Interviewer: The target is the Mut7-C RNAse domain-containing protein: MASPEETAIVLDVMCGGLRTILRMVGYDTAYALERGIEADDEIRALAESEGRVLCTRDASLAESTENAVLLRTTDTDEQLAELAAAGFELELTEPRRNSVCNGPVAELSSDDSTPEYAPDPADRRCWRCRDCGQVYWRGSHWDDVAARLKSL

The starting design is a 65-residue minibinder: QLAKIFYKLEQIYEKLIPKEKELFLKIMKYFTHKANKTDSEKEKEKIFQDLLQIAKETLERHENQ

Modelled complex:
Amino acid sequence: MASPEETAIVLDVMCGGLRTILRMVGYDTAYALERGIEADDEIRALAESEGRVLCTRDASLAESTENAVLLRTTDTDEQLAELAAAGFELELTEPRRNSVCNGPVAELSSDDSTPEYAPDPADRRCWRCRDCGQVYWRGSHWDDVAARLKSL
Amino acid sequence: QLAKIFYKLEQIYEKLIPKEKELFLKIMKYFTHKANKTDSEKEKEKIFQDLLQIAKETLERHENQ
């Protein structure tokens, strides 16, 4: 059983479509190309040195990596179903992690200020990324992803 | 088939924020290199369909309301 609070992930180049949803669920999710790596040996080394579960479509890489999940499909929803079958918790509860930069988020108080693009926290619940400062709130995309995860 | 895929990729690319455009170009370069290792048109199409899936998921993560 894997949970967002106990499990960190690294995605192989071919699995990049998972990064947004896994981060929305709350998993610390590295992506190989965001780290500037693409060679199998470098991806394995990142997984092992940072204690991450590697998600890959490459059977040889999965076999040679101590903690890996081999994903057999290419469709993102099918890949999410494979992760659920492998014991990964995949439920949206509350924003915990920035889906773009992978940084943790914290909820703003109602008297905090926000940039022009974001709602006033007095009117809507907002979260700010501790790494990059981006402000998030739950909208239709959040609801769409929640529905996708429930229909797995 | 490839032309339709590249058209969709271009539409997605234009909607990405600058940081994600930079990442997407790295992703595109990787998949193009992978596609160049085969002469099979069916395999090339499969590779670029995989890229298109990643592109679609990348775009969706920016549209919060």

Designer: Every structure and outcome we discuss is computed, and none is measured.

Interviewer: With leucine in place of Asn64, is the design predicted to be a poorer binder than the start?

Designer: No, an equivalent one, so the start remains our reference, the best design so far. In the binder's tail, Asn64 only grazes the target's Tyr136, Trp137 and His141. Leucine merely brushes the target's Ser140, apparently finding nowhere to bury its hydrophobic side chain.

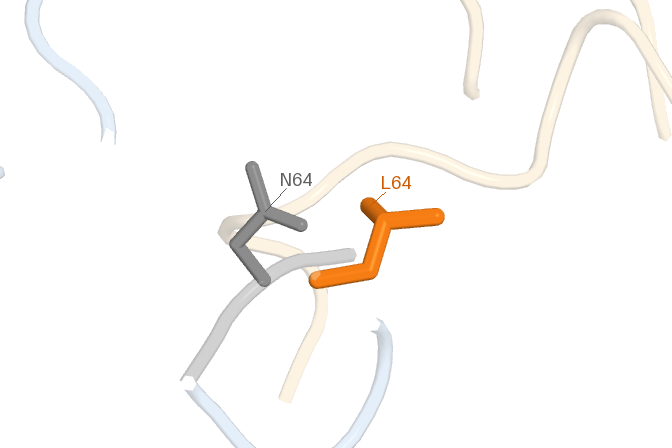
Leucine in place of Asn64, with the old binder overlaid on the new pose: old side chain gray, new orange, and no target residue (blue elsewhere) near enough to draw. Only one of the repeated predictions is pictured each time, with dashes for its possible hydrogen bonds; only those that persist from model to model count as bonds in the text.

Interviewer: Suppose it had isoleucine in place of Lys26 and arginine in place of Thr58. Would predicted binding weaken?

Designer: Yes, greatly. Lys26, in helix 2, only skims the target's Leu33, while Thr58, in helix 3, hydrogen bonds to the target's Arg19. The variant has no reliable bound arrangement. A long, positive side chain beside that arginine could cause crowding and repulsion, but neither replacement can be blamed separately.

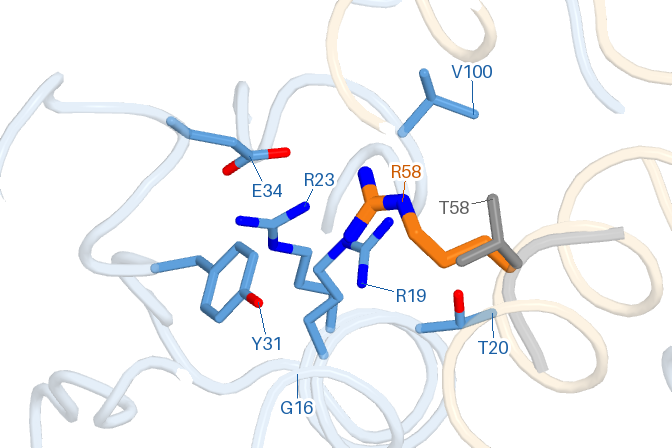
Arginine in place of Thr58, overlaid on the earlier pose near the target's Gly16, Arg19 and Thr20.

Interviewer: Is a design with methionine in place of Tyr30 and asparagine in place of Glu60 predicted to be the better binder?

Designer: No, far worse, and it cannot be placed with confidence. In the reference, Tyr30 rests against the target's Val13 and Glu38, and Glu60 forms a salt bridge with the target's Arg148. Losing the ring, the charge or both could be responsible.

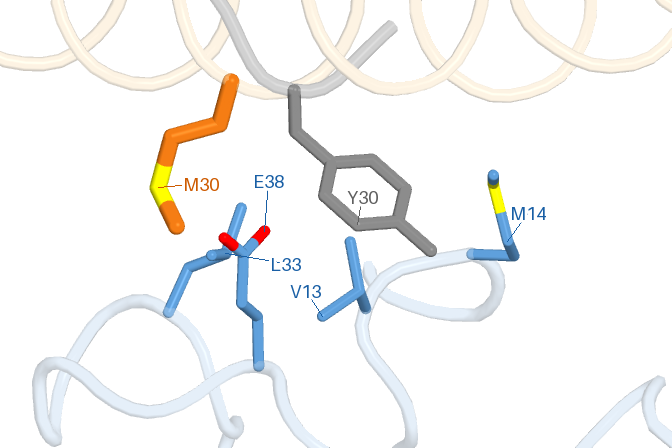
Methionine in place of Tyr30, with the target's Val13, Met14, Leu33 and Glu38.

Interviewer: Does serine in place of Leu23 make a poorer predicted binder than the reference?

Designer: Yes, a poorer one. Leu23 nestles against the target's Tyr31, Leu33 and Glu34. Serine is probably too small and polar to cover that patch, though the pose is too uncertain to show its contacts.

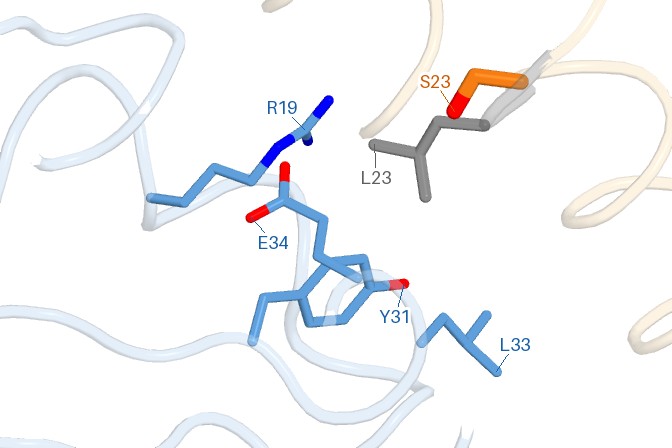
Serine in place of Leu23, with the target's Tyr31, Leu33 and Glu34.

Interviewer: Suppose there were tyrosine in place of Ile27. Would you expect weaker binding?

Designer: Yes, much weaker. One helical turn along from Leu23, Ile27 also lies against the target's Tyr31 and Leu33. No dependable pose emerges with tyrosine, perhaps because its large, rigid ring does not fit there.

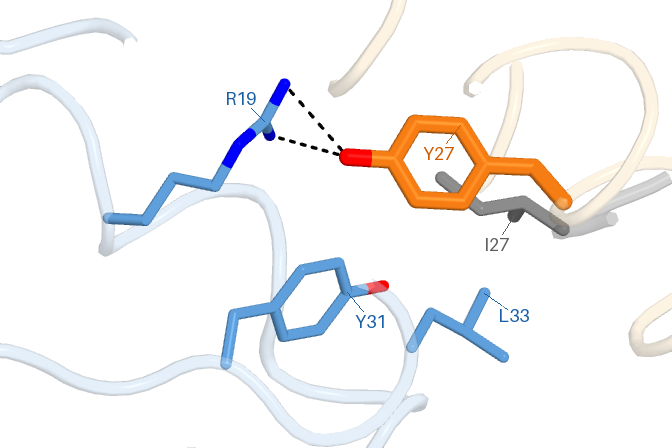
Tyrosine in place of Ile27, beside the target's Arg19, Tyr31 and Leu33.

Interviewer: Is methionine in place of Gln65 predicted to give the better binder?

Designer: No, a comparable one. The terminal glutamine just brushes the target's Trp137. Methionine settles against the target's Pro95, Tyr136 and Trp142, with a hydrogen bond between its backbone and that of Trp142. The contacts don't explain why this brings no gain, and the reference stays.

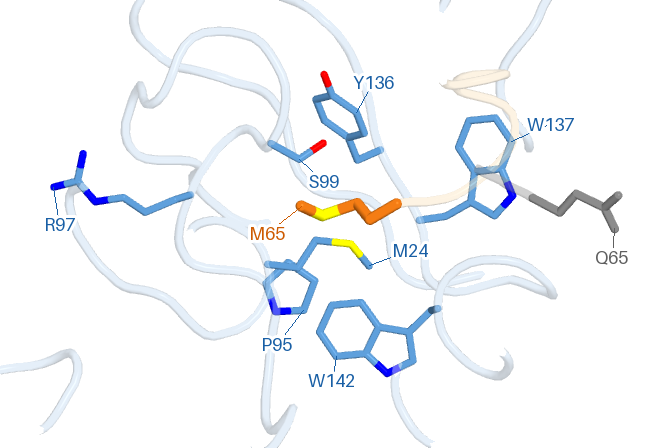
Methionine in place of Gln65, with the old binder overlaid on the new pose, near the target's Pro95, Tyr136 and Trp142.

Interviewer: With tyrosine in place of Gln53, is the design a poorer binder in the predictions?

Designer: No, an equivalent one, and it isn't kept. Gln53 hydrogen bonds to the target's Thr76, whereas tyrosine leans on the neighboring Thr74 and Asp75. The new packing may offset the lost bond.

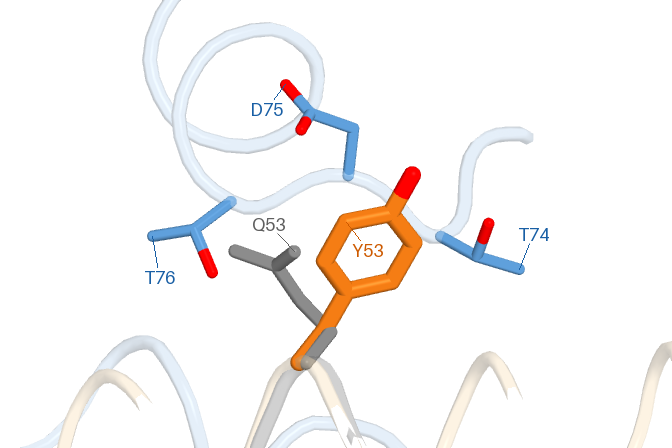
Tyrosine in place of Gln53, with the target's Thr74, Asp75 and Thr76.

Interviewer: Suppose it carried leucine in place of Arg61. Would modelled binding suffer?

Designer: No, it is about as good as before, so the reference stands. Arg61 lies against the target's Val100, while leucine meets the target's Thr20 and His141. That looks like an even exchange of packing.

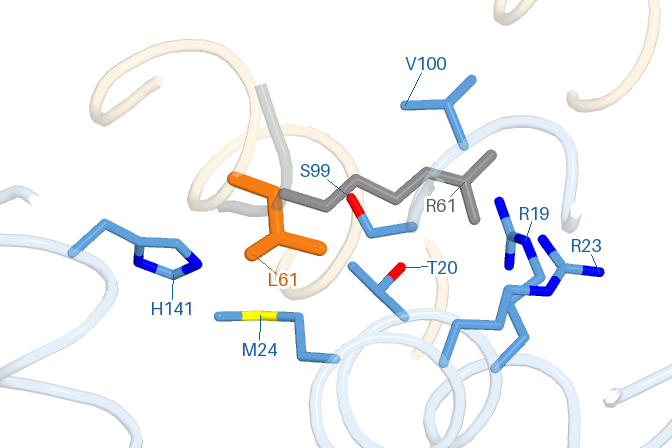
Leucine in place of Arg61, near the target's Thr20, Val100 and His141.

Interviewer: Take arginine in place of Ile27 together with asparagine in place of Glu57. Is that predicted to bind better?

Designer: No, far worse, with no trustworthy pose. Glu57 sits against the target's Gly17 and Thr76, hydrogen bonds to that threonine and pairs with the target's Arg148. Shorter, neutral asparagine cannot form that salt bridge. Meanwhile, arginine at binder position 27 would bring positive charge near the target's Arg19. Either replacement could do the damage.

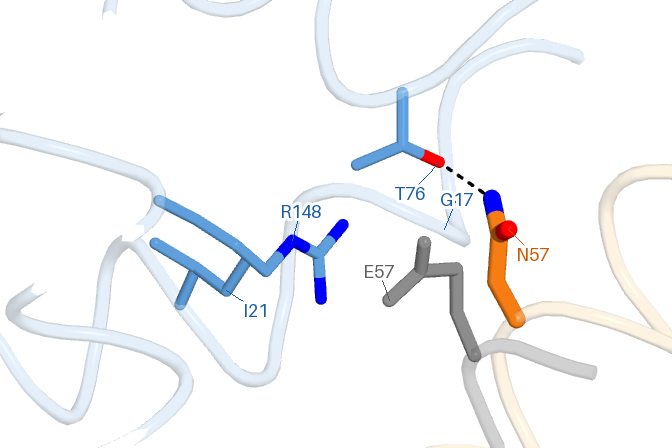
Asparagine in place of Glu57, with the target's Gly17, Thr76 and Arg148.

Interviewer: With asparagine in place of Glu20 and lysine in place of Glu60, is the design a poorer predicted binder?

Designer: No, a better one, and it becomes the reference. Glu20 hardly reaches the target's Val100, but Asn20 hydrogen bonds to the target's Arg19. Lys60 gives up the salt bridge and puts a like charge near the target's Arg148, which looks unfavorable.

The pose also shifts. The binder's Leu23, Lys26 and Tyr30 gain contacts, while its Ile27, Asp50 and Gln53 lose some. These changes don't clearly explain the improvement, and neither replacement earns the credit alone.

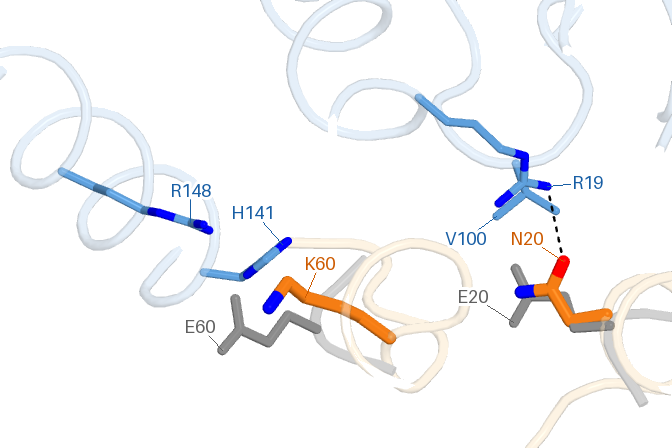
Lysine in place of Glu60 and asparagine in place of Glu20, with the target's Arg19, Val100, His141 and Arg148.

Interviewer: Suppose this reference had glycine in place of Arg61. Would it be expected to become a poorer binder?

Designer: No, a far better one, and glycine is carried forward. Arg61 has no stable target contact in that reference, whereas the Gly61 backbone hydrogen bonds to the target's Ser99. The binder's Ile27, Lys34 and Asp50 pick up packing against the target's Tyr31, Met14 and Thr74, respectively, although other contacts go, including Asn20's hydrogen bond.

Removing the side chain may let the backbone approach the target. That would fit bulky leucine bringing no gain here, albeit in a different reference.

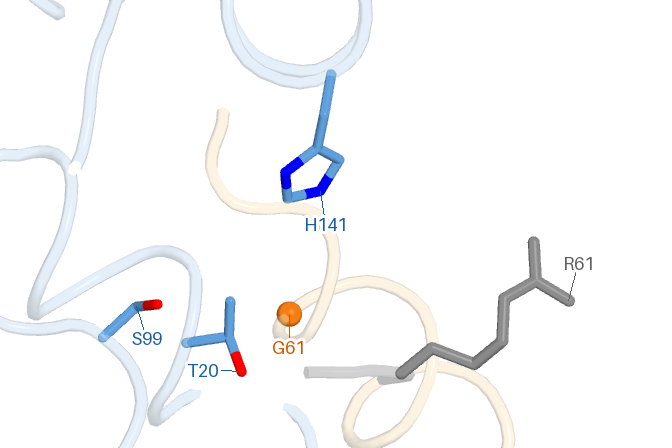
Glycine in place of Arg61, with the old binder overlaid on the new pose, near the target's Thr20, Ser99 and His141.

Interviewer: Is the design with tryptophan in place of Phe31 predicted to be the better binder?

Designer: No, far worse. Phe31 presses against the target's Met14, a favorable pairing of an aromatic ring with a sulfur-bearing side chain. Tryptophan leaves the pose unresolved, suggesting there is too little room for its double ring.

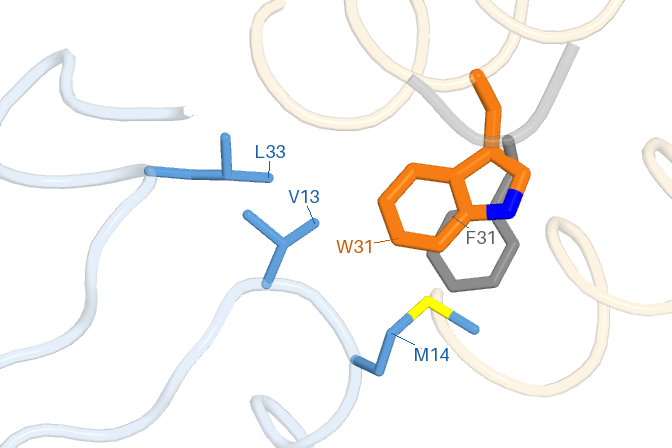
Tryptophan in place of Phe31, with the target's Val13, Met14 and Leu33.

Interviewer: Does lysine in place of Leu23 give a poorer predicted binder?

Designer: Yes, a much poorer one, with no convincing placement. Leucine still covers the target's Tyr31, Leu33 and Glu34 in the reference. Lysine might pair with that glutamate, but burying its charge probably costs more. Together with the serine result, this points to a need for hydrophobic bulk.

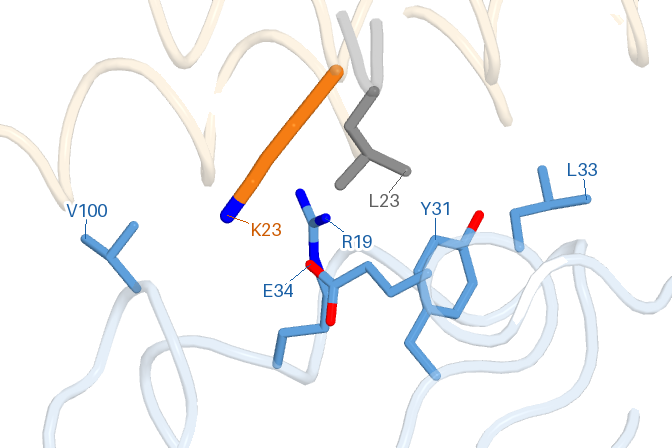
Lysine in place of Leu23, near the target's Arg19, Tyr31, Leu33 and Glu34.

Interviewer: Suppose it had aspartate in place of Gln53. Would computed binding weaken?

Designer: No, it stays about the same, and we keep glutamine. In the current reference, Gln53 again hydrogen bonds to the target's Thr76. Aspartate instead sits near the like-charged target residue Asp75, and the binder's Gln65 loses a backbone hydrogen bond to the target's Trp142. The contacts don't account for this tolerance.

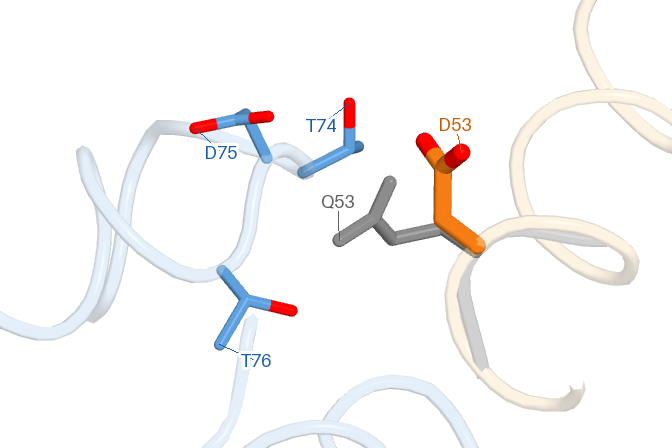
Aspartate in place of Gln53, with the target's Thr74, Asp75 and Thr76.

Interviewer: Is tryptophan in place of Tyr30 predicted to improve binding?

Designer: No, it comes out far worse. Tryptophan keeps tyrosine's contacts with the target's Val13 and Glu38 and adds its Met14. Yet despite some gains elsewhere, the binder's Leu23, Ile27 and Lys34 lose packing, and its Glu57 comes near the target's negative Asp75. The larger ring seems to fit at the expense of the surrounding interface.

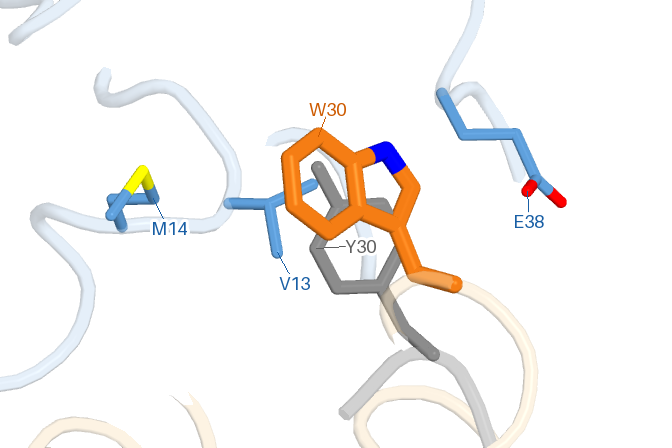
Tryptophan in place of Tyr30, with the target's Val13, Met14 and Glu38.

Interviewer: With glutamate in place of Ile54, is the design expected to be a poorer binder?

Designer: Yes, far poorer. Ile54 lies over the target's Gly16, where the lack of a side chain exposes the helix backbone to close packing. Glutamate yields no credible pose, plausibly because its charge would be buried against that surface.

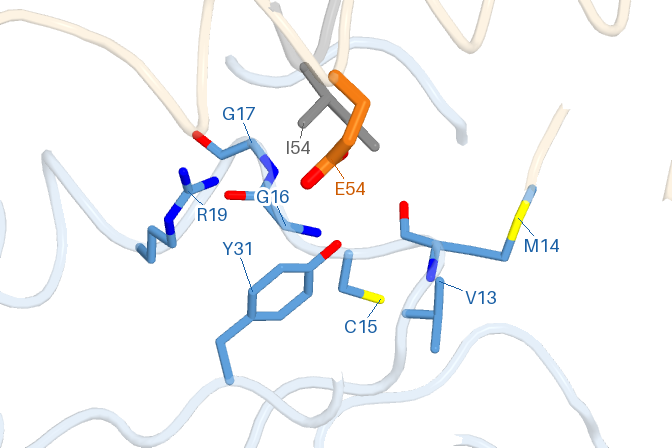
Glutamate in place of Ile54, overlaid on the earlier pose near the target's Met14, Gly16 and Gly17.

Interviewer: Suppose there were glutamate in place of Ile27. Would the design become a poorer predicted binder?

Designer: No, a better one, and it becomes the reference. Glu27 preserves isoleucine's packing against the target's Tyr31 and Leu33, adding a hydrogen bond to that tyrosine and a salt bridge to the target's Arg19. Its slim, acidic side chain seems to suit these partners in a way that tyrosine or arginine would not.

Elsewhere, gains include a salt bridge from the binder's Lys19 to the target's Glu34, while the binder's Lys34 leaves the target's Met14.

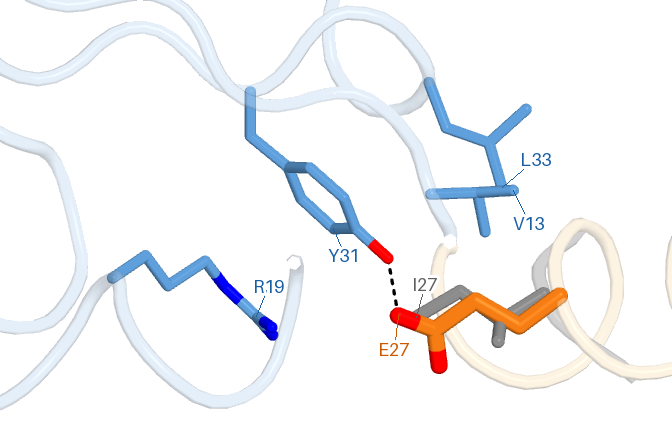
Glutamate in place of Ile27, with the target's Arg19, Tyr31 and Leu33.

Interviewer: Which design is best overall?

Designer: This one, predicted to bind far better than the start. It carries Asn20, Glu27, Lys60 and Gly61.

Its sequence is: QLAKIFYKLEQIYEKLIPKNKELFLKEMKYFTHKANKTDSEKEKEKIFQDLLQIAKETLKGHENQ

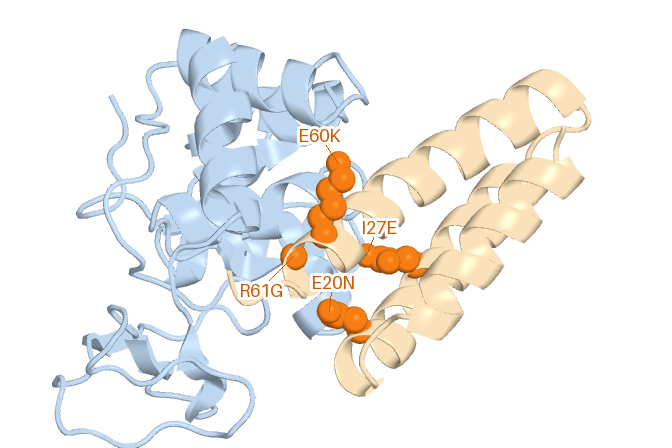
The final complex, with the target pale blue, the binder pale orange and side chains that differ from the start as orange spheres.

Interviewer: What does this target want from a binder?

Designer: On binder helix 2, the predictions favor hydrophobic leucine at 23 and glutamate at 27, both against the target's Tyr31 and Leu33, with the acid reaching its Arg19. They favor tyrosine at 30 and phenylalanine at 31 over the target's Val13 and Met14.

On helix 3, they favor hydrophobic isoleucine at 54 over the target's Gly16 and Gly17, and glycine at 61 beside its Ser99. The binder's Glu57 and Thr58 supply polar partners for the target's Arg148 and Arg19, though neither is replaced alone. Binder position 53 is tolerant. The tail lies along the target's Gln134 to Trp142, with many of its hydrogen bonds made through backbone, and hydrophobic replacements there bring no predicted gain in the starting design.

In the binder, the predictions argue against serine or lysine at 23, tyrosine at 27, tryptophan at 30 or 31, and glutamate at 54. Within the packed interface, they appear to favor a charge only where it can reach a suitable partner while preserving the fit.